# Tuning a minibinder against an Amycolatopsis anti-sigma factor antagonist

The target, an anti-sigma factor antagonist from an unclassified Amycolatopsis: MESTDPPDASLRLSREQLGTTWVVHATGEVDVSTAPQLRHEALPDGPVPALLVLEFTGVTFLDSAGLTVLVQLNEWCREHEAAFKVVTRSRAVLRTLQITALDRILTIVATLDDALPTGRQA

The 66-residue starting binder: QLYFKFKNPKDRKFFLKLFKIFKEYKKKGKIDSVSEKYDDLFEEAKKLGISAERFALWAAYILKNL

The two are predicted to dock like this:
Amino acid sequence: MESTDPPDASLRLSREQLGTTWVVHATGEVDVSTAPQLRHEALPDGPVPALLVLEFTGVTFLDSAGLTVLVQLNEWCREHEAAFKVVTRSRAVLRTLQITALDRILTIVATLDDALPTGRQA
Amino acid sequence: QLYFKFKNPKDRKFFLKLFKIFKEYKKKGKIDSVSEKYDDLFEEAKKLGISAERFALWAAYILKNL
């Protein structure tokens, strides 16, 4: 399956639906030039999911534009009674989230399996 | 852009305080440790009616502009 997006994009995105959970997989950099694409891909144009997951394992850089999108998505989910989770183990991403206090607002987990709602534990 | 939304003097004052704290931590080479101030800063922000989201956006702006 081929992407029709620009071939030199520094951010690659794909979306999958797992029941009532939407997962947006991201690889690359989230900055002023790519953050609009992330926001567009993550906001559903159909039914509101019970859970939106940003799978950021492949995200290597996240600047203030990307952080703004995370805040916007978190607020959108809250307004629509959807859960919002970010998957990352990236030291660089986690550092940025910690320095900006966003780690105190967002639900951040280490793996996609930890994000999914099938209840492996608490 | 964020600084042009300060119509409330208390918001501007808190933002400038936050900026000063970030500068001090960066100058000491300890920017990664700035989060140690956040329990107190979040309590102050809450008393001023500053949301956690707005706090985080201000912190992100400040980090970019250090």

The site was mostly helical. At its center lay target I99, T100, A101 and L102, flanked by R95, Q98, R104 and I105, while target S64, L67, T68, V71, E75 and R78 lined one side. The binder's second helix ran along the stretch from R95 to R104, its third reached across to the side patch, and its first contributed F22.

All structures and binding outcomes here are predictions, not measurements. In each round, a script made substitutions in the template, meaning the best design up to that point.

## Round 1

F22Y, A52P and E53V together were far inferior to the starting template by the score. Binder Y22 added a hydrogen bond to the backbone of target I99, and P52 still rested on target I105. V53 kept contact with target V71 and E75, shedding both a like-charge pairing with E75 and a salt bridge to R78. Proline may have disturbed the third helix, but no single substitution could be blamed.

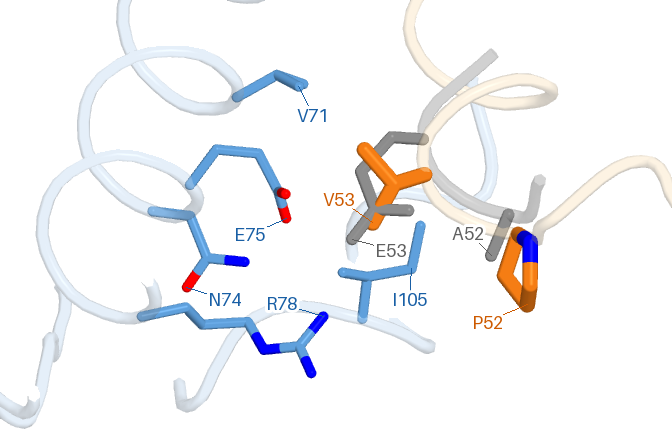
E53V and A52P near target V71, E75, R78 and I105, with old side chains in gray, new ones in orange and target residues in blue. Dashes in these pictures mark polar contacts in a single prediction; only those that persist from model to model count as bonds in the text.

## Round 2

A60T scored about level with the template and was not kept. Alanine had touched target S64, L67 and T100, whereas threonine reached only the first two. A small polar side chain seemed tolerable here, but offered no advantage.

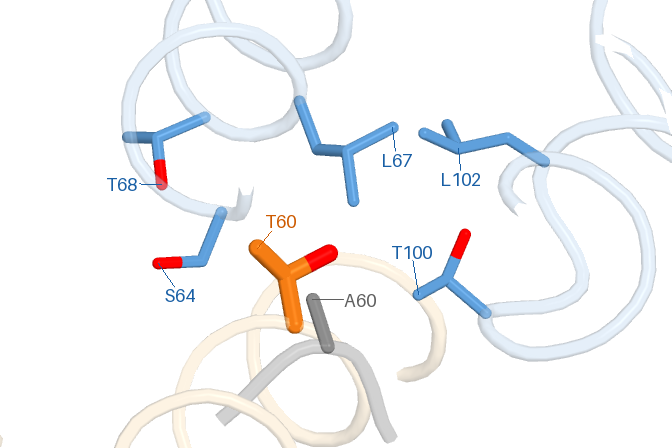
A60T beside target S64, L67 and T100.

## Round 3

The combination of D32Q, E53D and L57M proved far inferior by the score, and no reliable bound structure emerged. Glutamine removed the charge that paired binder D32 with target R95, aspartate shortened the side chain reaching target R78, and methionine replaced a leucine lying against target T68 and V71. Any of these could have mattered.

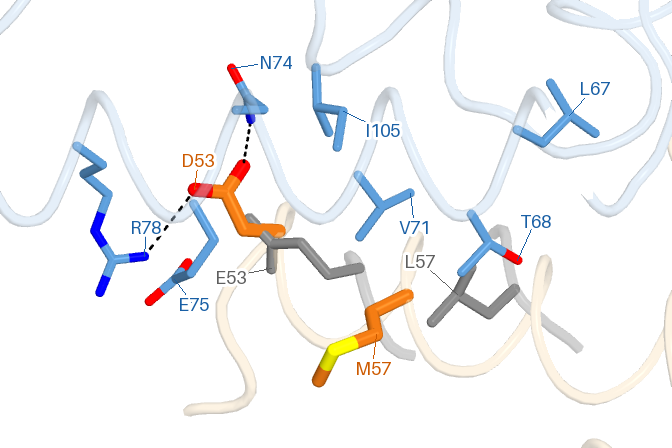
E53D and L57M near target T68, V71, E75 and R78.

## Round 4

With L57S, the design was inferior by the score. Leucine had covered target T68 and V71, but serine only grazed V71. The likely cost was the loss of nonpolar surface against that helix.

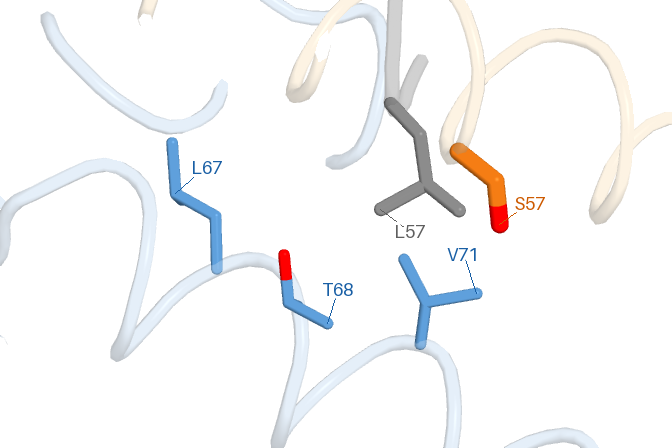
L57S opposite target L67, T68 and V71.

## Round 5

I31T left the binder far inferior by the score, with no dependable placement on the target. Isoleucine had been one of several binder side chains surrounding target I99. Threonine, smaller and more polar, may have weakened that cluster or the binder's own packing.

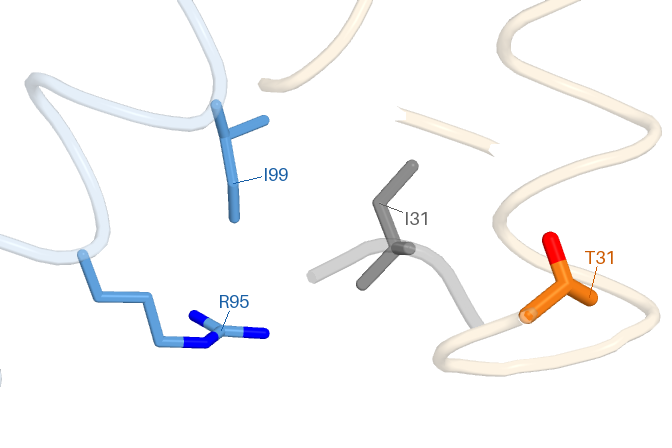
I31T near target R95 and I99, with the variant laid onto the earlier design's pose.

## Round 6

Y38H, E53V and A60I produced a design superior by the score, and it became the template. Binder H38 kept tyrosine's packing on target I99 and A101 and its hydrogen bond to the I99 backbone, added one to the Q98 backbone, and let go of R104. V53 touched only target E75, no longer setting acid beside acid but giving up V71 and the R78 salt bridge. I60 retained alanine's partners and also reached target L102.

Elsewhere, binder S35 lost its hydrogen bond to target Q98, and L57 drew away from target T68. Fuller packing and less charge repulsion were plausible benefits, though the credit belonged to the set.

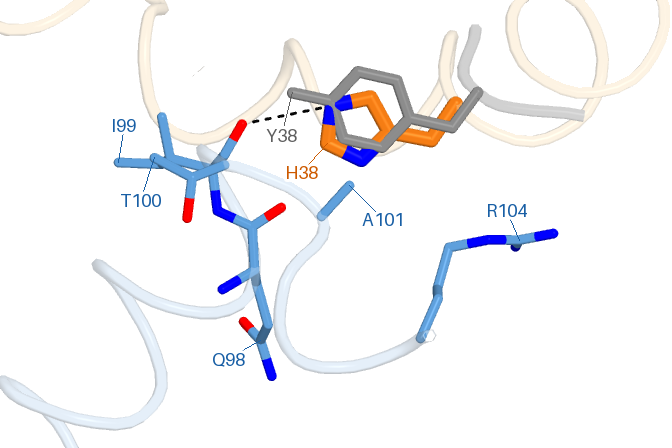
Y38H beside target Q98, I99, A101 and R104.

## Round 7

By the score, S35N was far inferior to the new template. Serine had only brushed target Q98, while asparagine formed hydrogen bonds to the backbone of Q98 and I99, so the contacts did not explain the drop. Extra hydrogen bonds are not automatically a gain, since polar groups must shed water to make them.

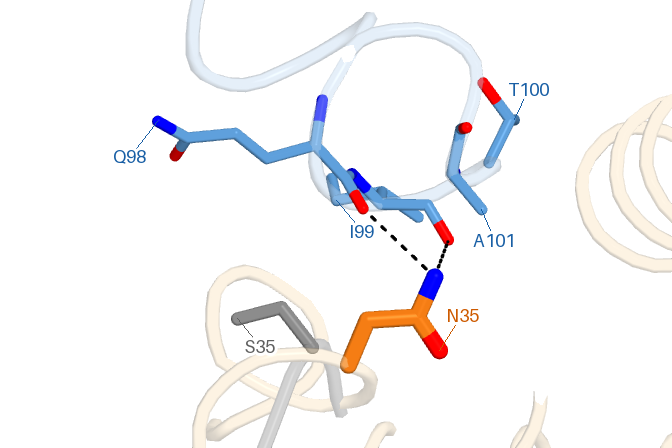
S35N next to target Q98 and I99.

## Round 8

Combining H38L, V53W and K64H gave a far inferior score. Binder L38 still touched target I99 but lost A101 and both backbone hydrogen bonds. W53 spread from target E75 onto V71 and I105, and binder H64 added a hydrogen bond to target S64, which lysine had simply leaned on.

Around target I99, binder V34 and L63 withdrew as F22 and Y25 moved in, and binder D32 stopped packing on target R95. The new contacts may have come at the expense of the central fit.

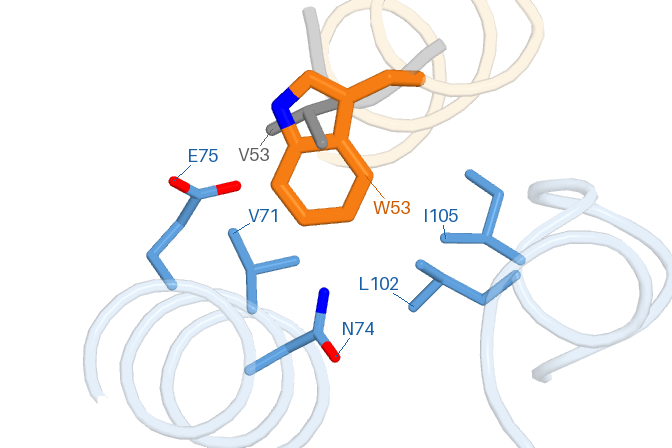
V53W near target V71, E75 and I105.

## Round 9

V53F, A56P and L63Q were jointly far inferior by the score, and the complex could not be modelled with confidence. Phenylalanine added bulk by target E75, and glutamine put a polar group where leucine had met target I99. Proline, which cannot donate a helical backbone hydrogen bond, replaced an alanine facing target L102. Their effects could not be separated.

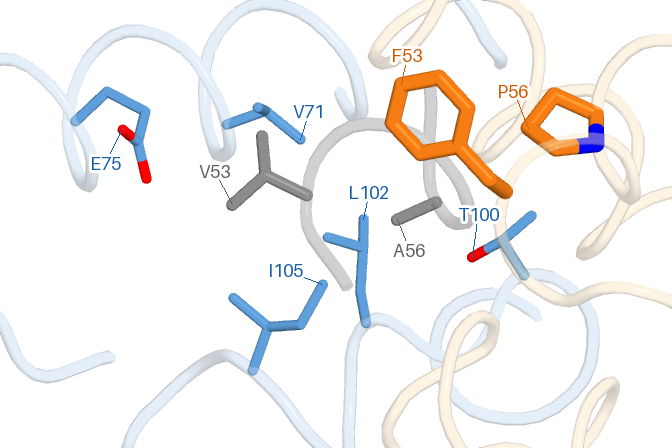
V53F and A56P near target V71, E75 and L102, with the variant superimposed on the earlier design's pose.

## Round 10

I31T, now made in the round 6 template, came out far inferior by the score. Isoleucine had only lightly touched target R95 and I99, and threonine kept just the faint R95 contact. The larger changes lay nearby: binder D32 lost its packing and salt bridge with R95, and V34 left I99. Binder F22 settled on I99 and E43 paired with target R104, evidently without compensating. Together with round 5, this suggested that I31 helped position its neighbors.

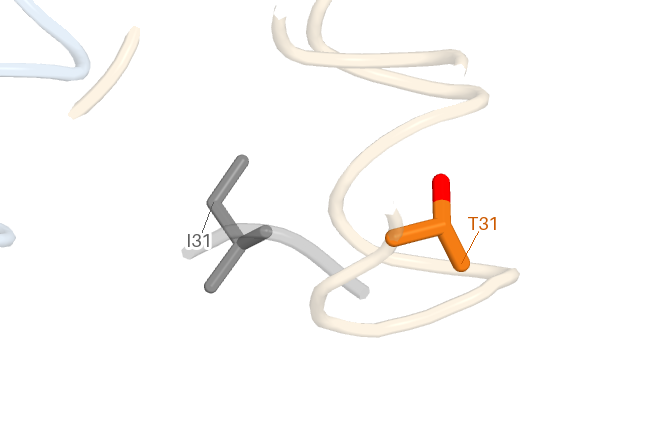
I31T with the old binder laid onto the new pose, where no target residue is close enough to be drawn.

## Round 11

I60N was inferior to the template by the score. Asparagine made hydrogen bonds to target T68 and the S64 backbone and still touched L67, but it gave up isoleucine's packing on T100 and L102. This partly greasy patch apparently valued nonpolar coverage over polar bonds.

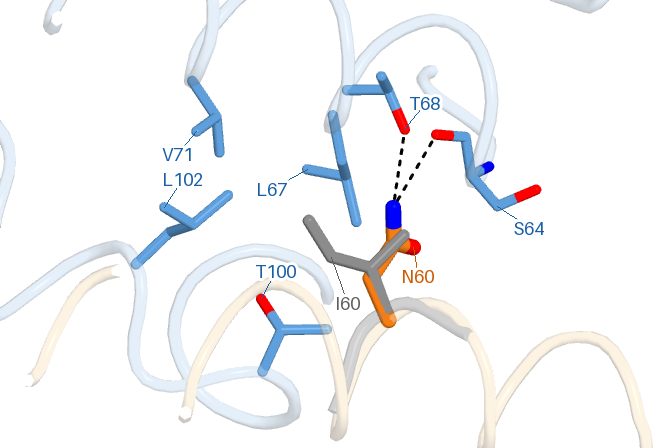
I60N among target S64, L67, T68, T100 and L102.

## Round 12

A far inferior score followed V53R, A59Q and I60H, and no trustworthy bound arrangement was found. Arginine might in principle have paired with target E75. However, glutamine demanded more room where binder A59 sat against target T100, and histidine brought a polar ring to the patch at target L67 and L102. Crowding was a possible cause, though none of the three was tested alone.

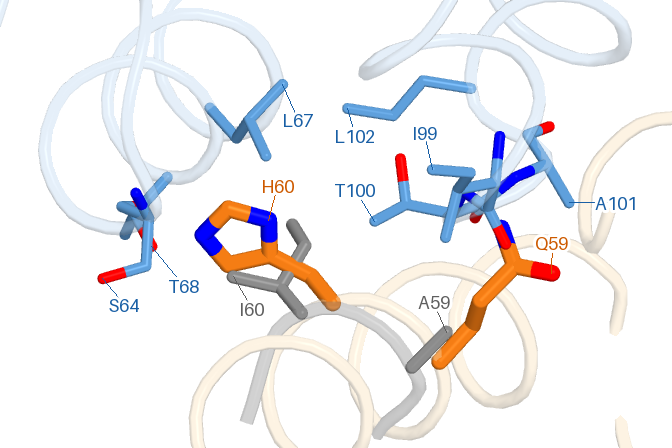
I60H and A59Q near target L67, T100 and L102, with the variant overlaid on the earlier design's pose.

## Round 13

The score placed L57T far below the template. Leucine had rested on target V71, whereas threonine held no consistent contact with the target. As with serine in round 4, a shorter, polar side chain seemed unable to do leucine's job.

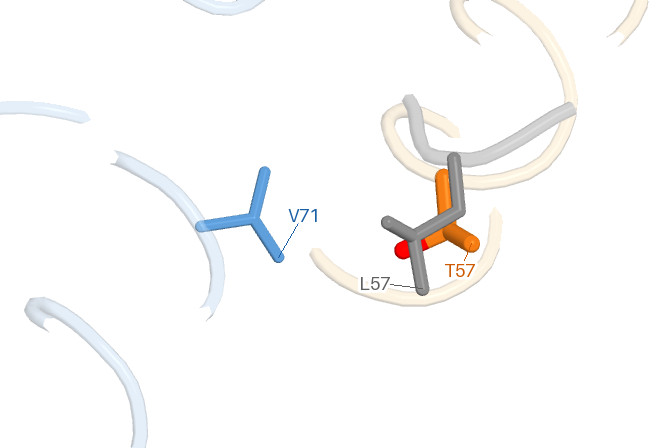
L57T opposite target V71.

## Round 14

D32F, H38Y and D39Y made the design far inferior by the score. Binder F32 lay against target R95 and I99 but could not keep the R95 salt bridge, and Y39 traded the R104 salt bridge for a glancing touch. Y38 kept histidine's contacts with target I99 and A101 but lost the bond to the Q98 backbone, while binder S35 re-engaged Q98. Removing both acids that faced arginines was a plausible, unisolated cause.

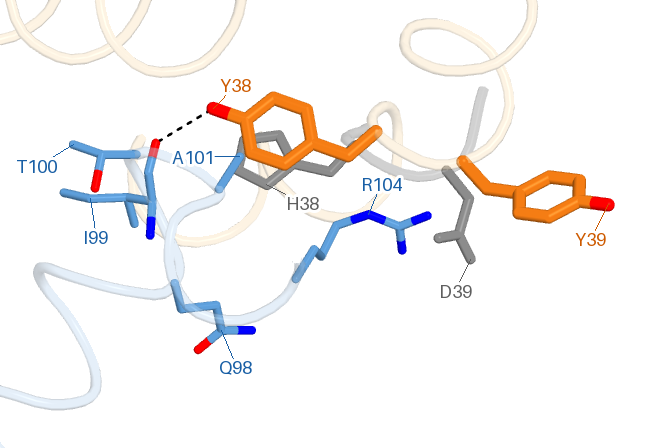
H38Y and D39Y beside target Q98, I99, A101 and R104.

## Round 15

F42W gave a design inferior by the score. Phenylalanine had sat against target A101 and R104, but tryptophan touched I105 instead. The larger ring probably could not occupy the same niche.

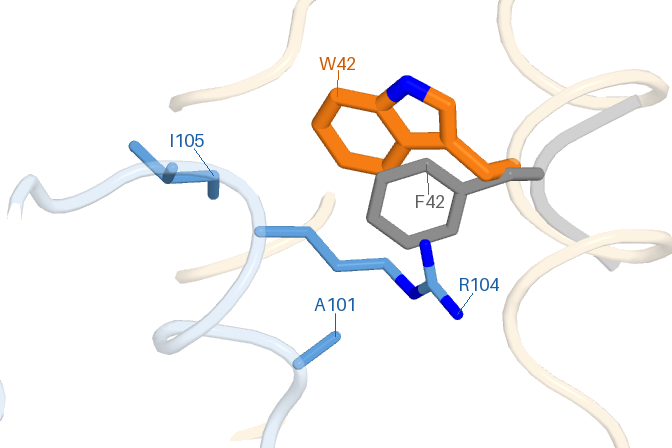
F42W near target A101, R104 and I105.

## Round 16

F22Y on its own was superior by the score and became the template. Phenylalanine had hardly reached target I99, while tyrosine packed against it and formed a hydrogen bond to its backbone. Binder H38 lost its bond to the target Q98 backbone, apparently an affordable price. Tyrosine likely suited this spot by supplying a ring and a hydroxyl together. The same substitution had been part of round 1, showing how a useful change can be hidden in a poor combination.

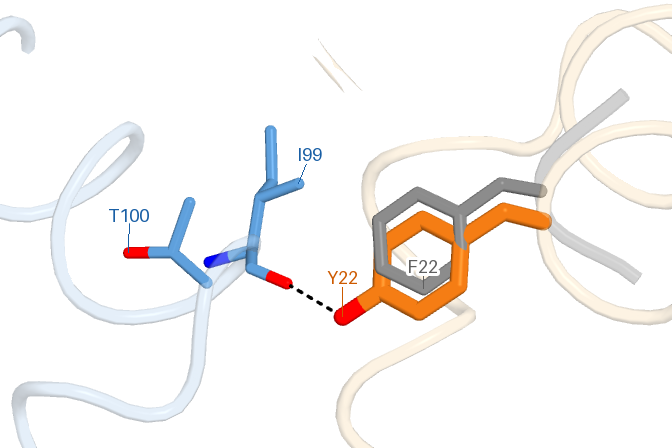
F22Y next to target I99 and T100.

## Round 17

A56L was far inferior to that template by the score and yielded no convincing complex. Alanine had sat in light contact with target T100, L102 and I105. Those faint contacts may have looked like spare room, but leucine was probably too large for it.

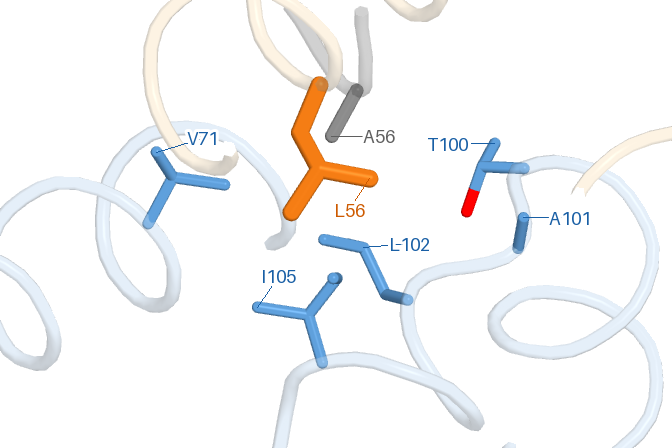
A56L near target T100, L102 and I105, along with V71 and A101.

## What this target wants

The best design overall came from round 16 and carried F22Y, Y38H, E53V and A60I. It was far superior to the start by the score, with a confidently predicted interface.

Its sequence: QLYFKFKNPKDRKFFLKLFKIYKEYKKKGKIDSVSEKHDDLFEEAKKLGISAVRFALWAIYILKNL

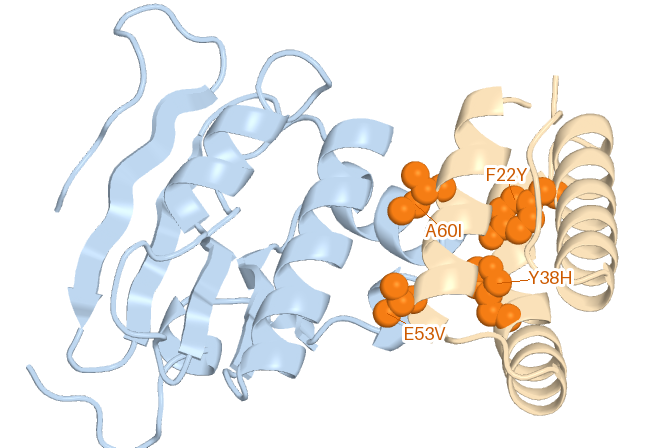
The whole final complex, with the target in pale blue, the binder in pale orange and side chains that differ from the start as orange spheres.

The predictions favored surrounding target I99 with nonpolar side chains at binder positions 31, 34 and 63, while Y22 and H38 both packed on it and bonded to its backbone. Binder F42 and F55 covered target A101, with phenylalanine preferred over tryptophan at 42. Acids at binder 32 and 39 matched target R95 and R104, although they were only ever changed alongside other positions.

On the third helix, the models favored leucine at binder 57 against target V71 and isoleucine at 60 against target S64, L67 and T100. Alanine suited binder 56, and probably 59 beside target T100. Valine at binder 53 was acceptable next to target E75, and the best design managed without a salt bridge to R78.

The predictions argued against small polar residues at binder 31 and 57, asparagine at 35 or 60, and extra bulk at 42 or 56. Proline in the third helix also looked risky, though it was never tried alone. Added hydrogen bonds were no guide by themselves: the one tied most clearly to better predicted binding came with improved packing on target I99.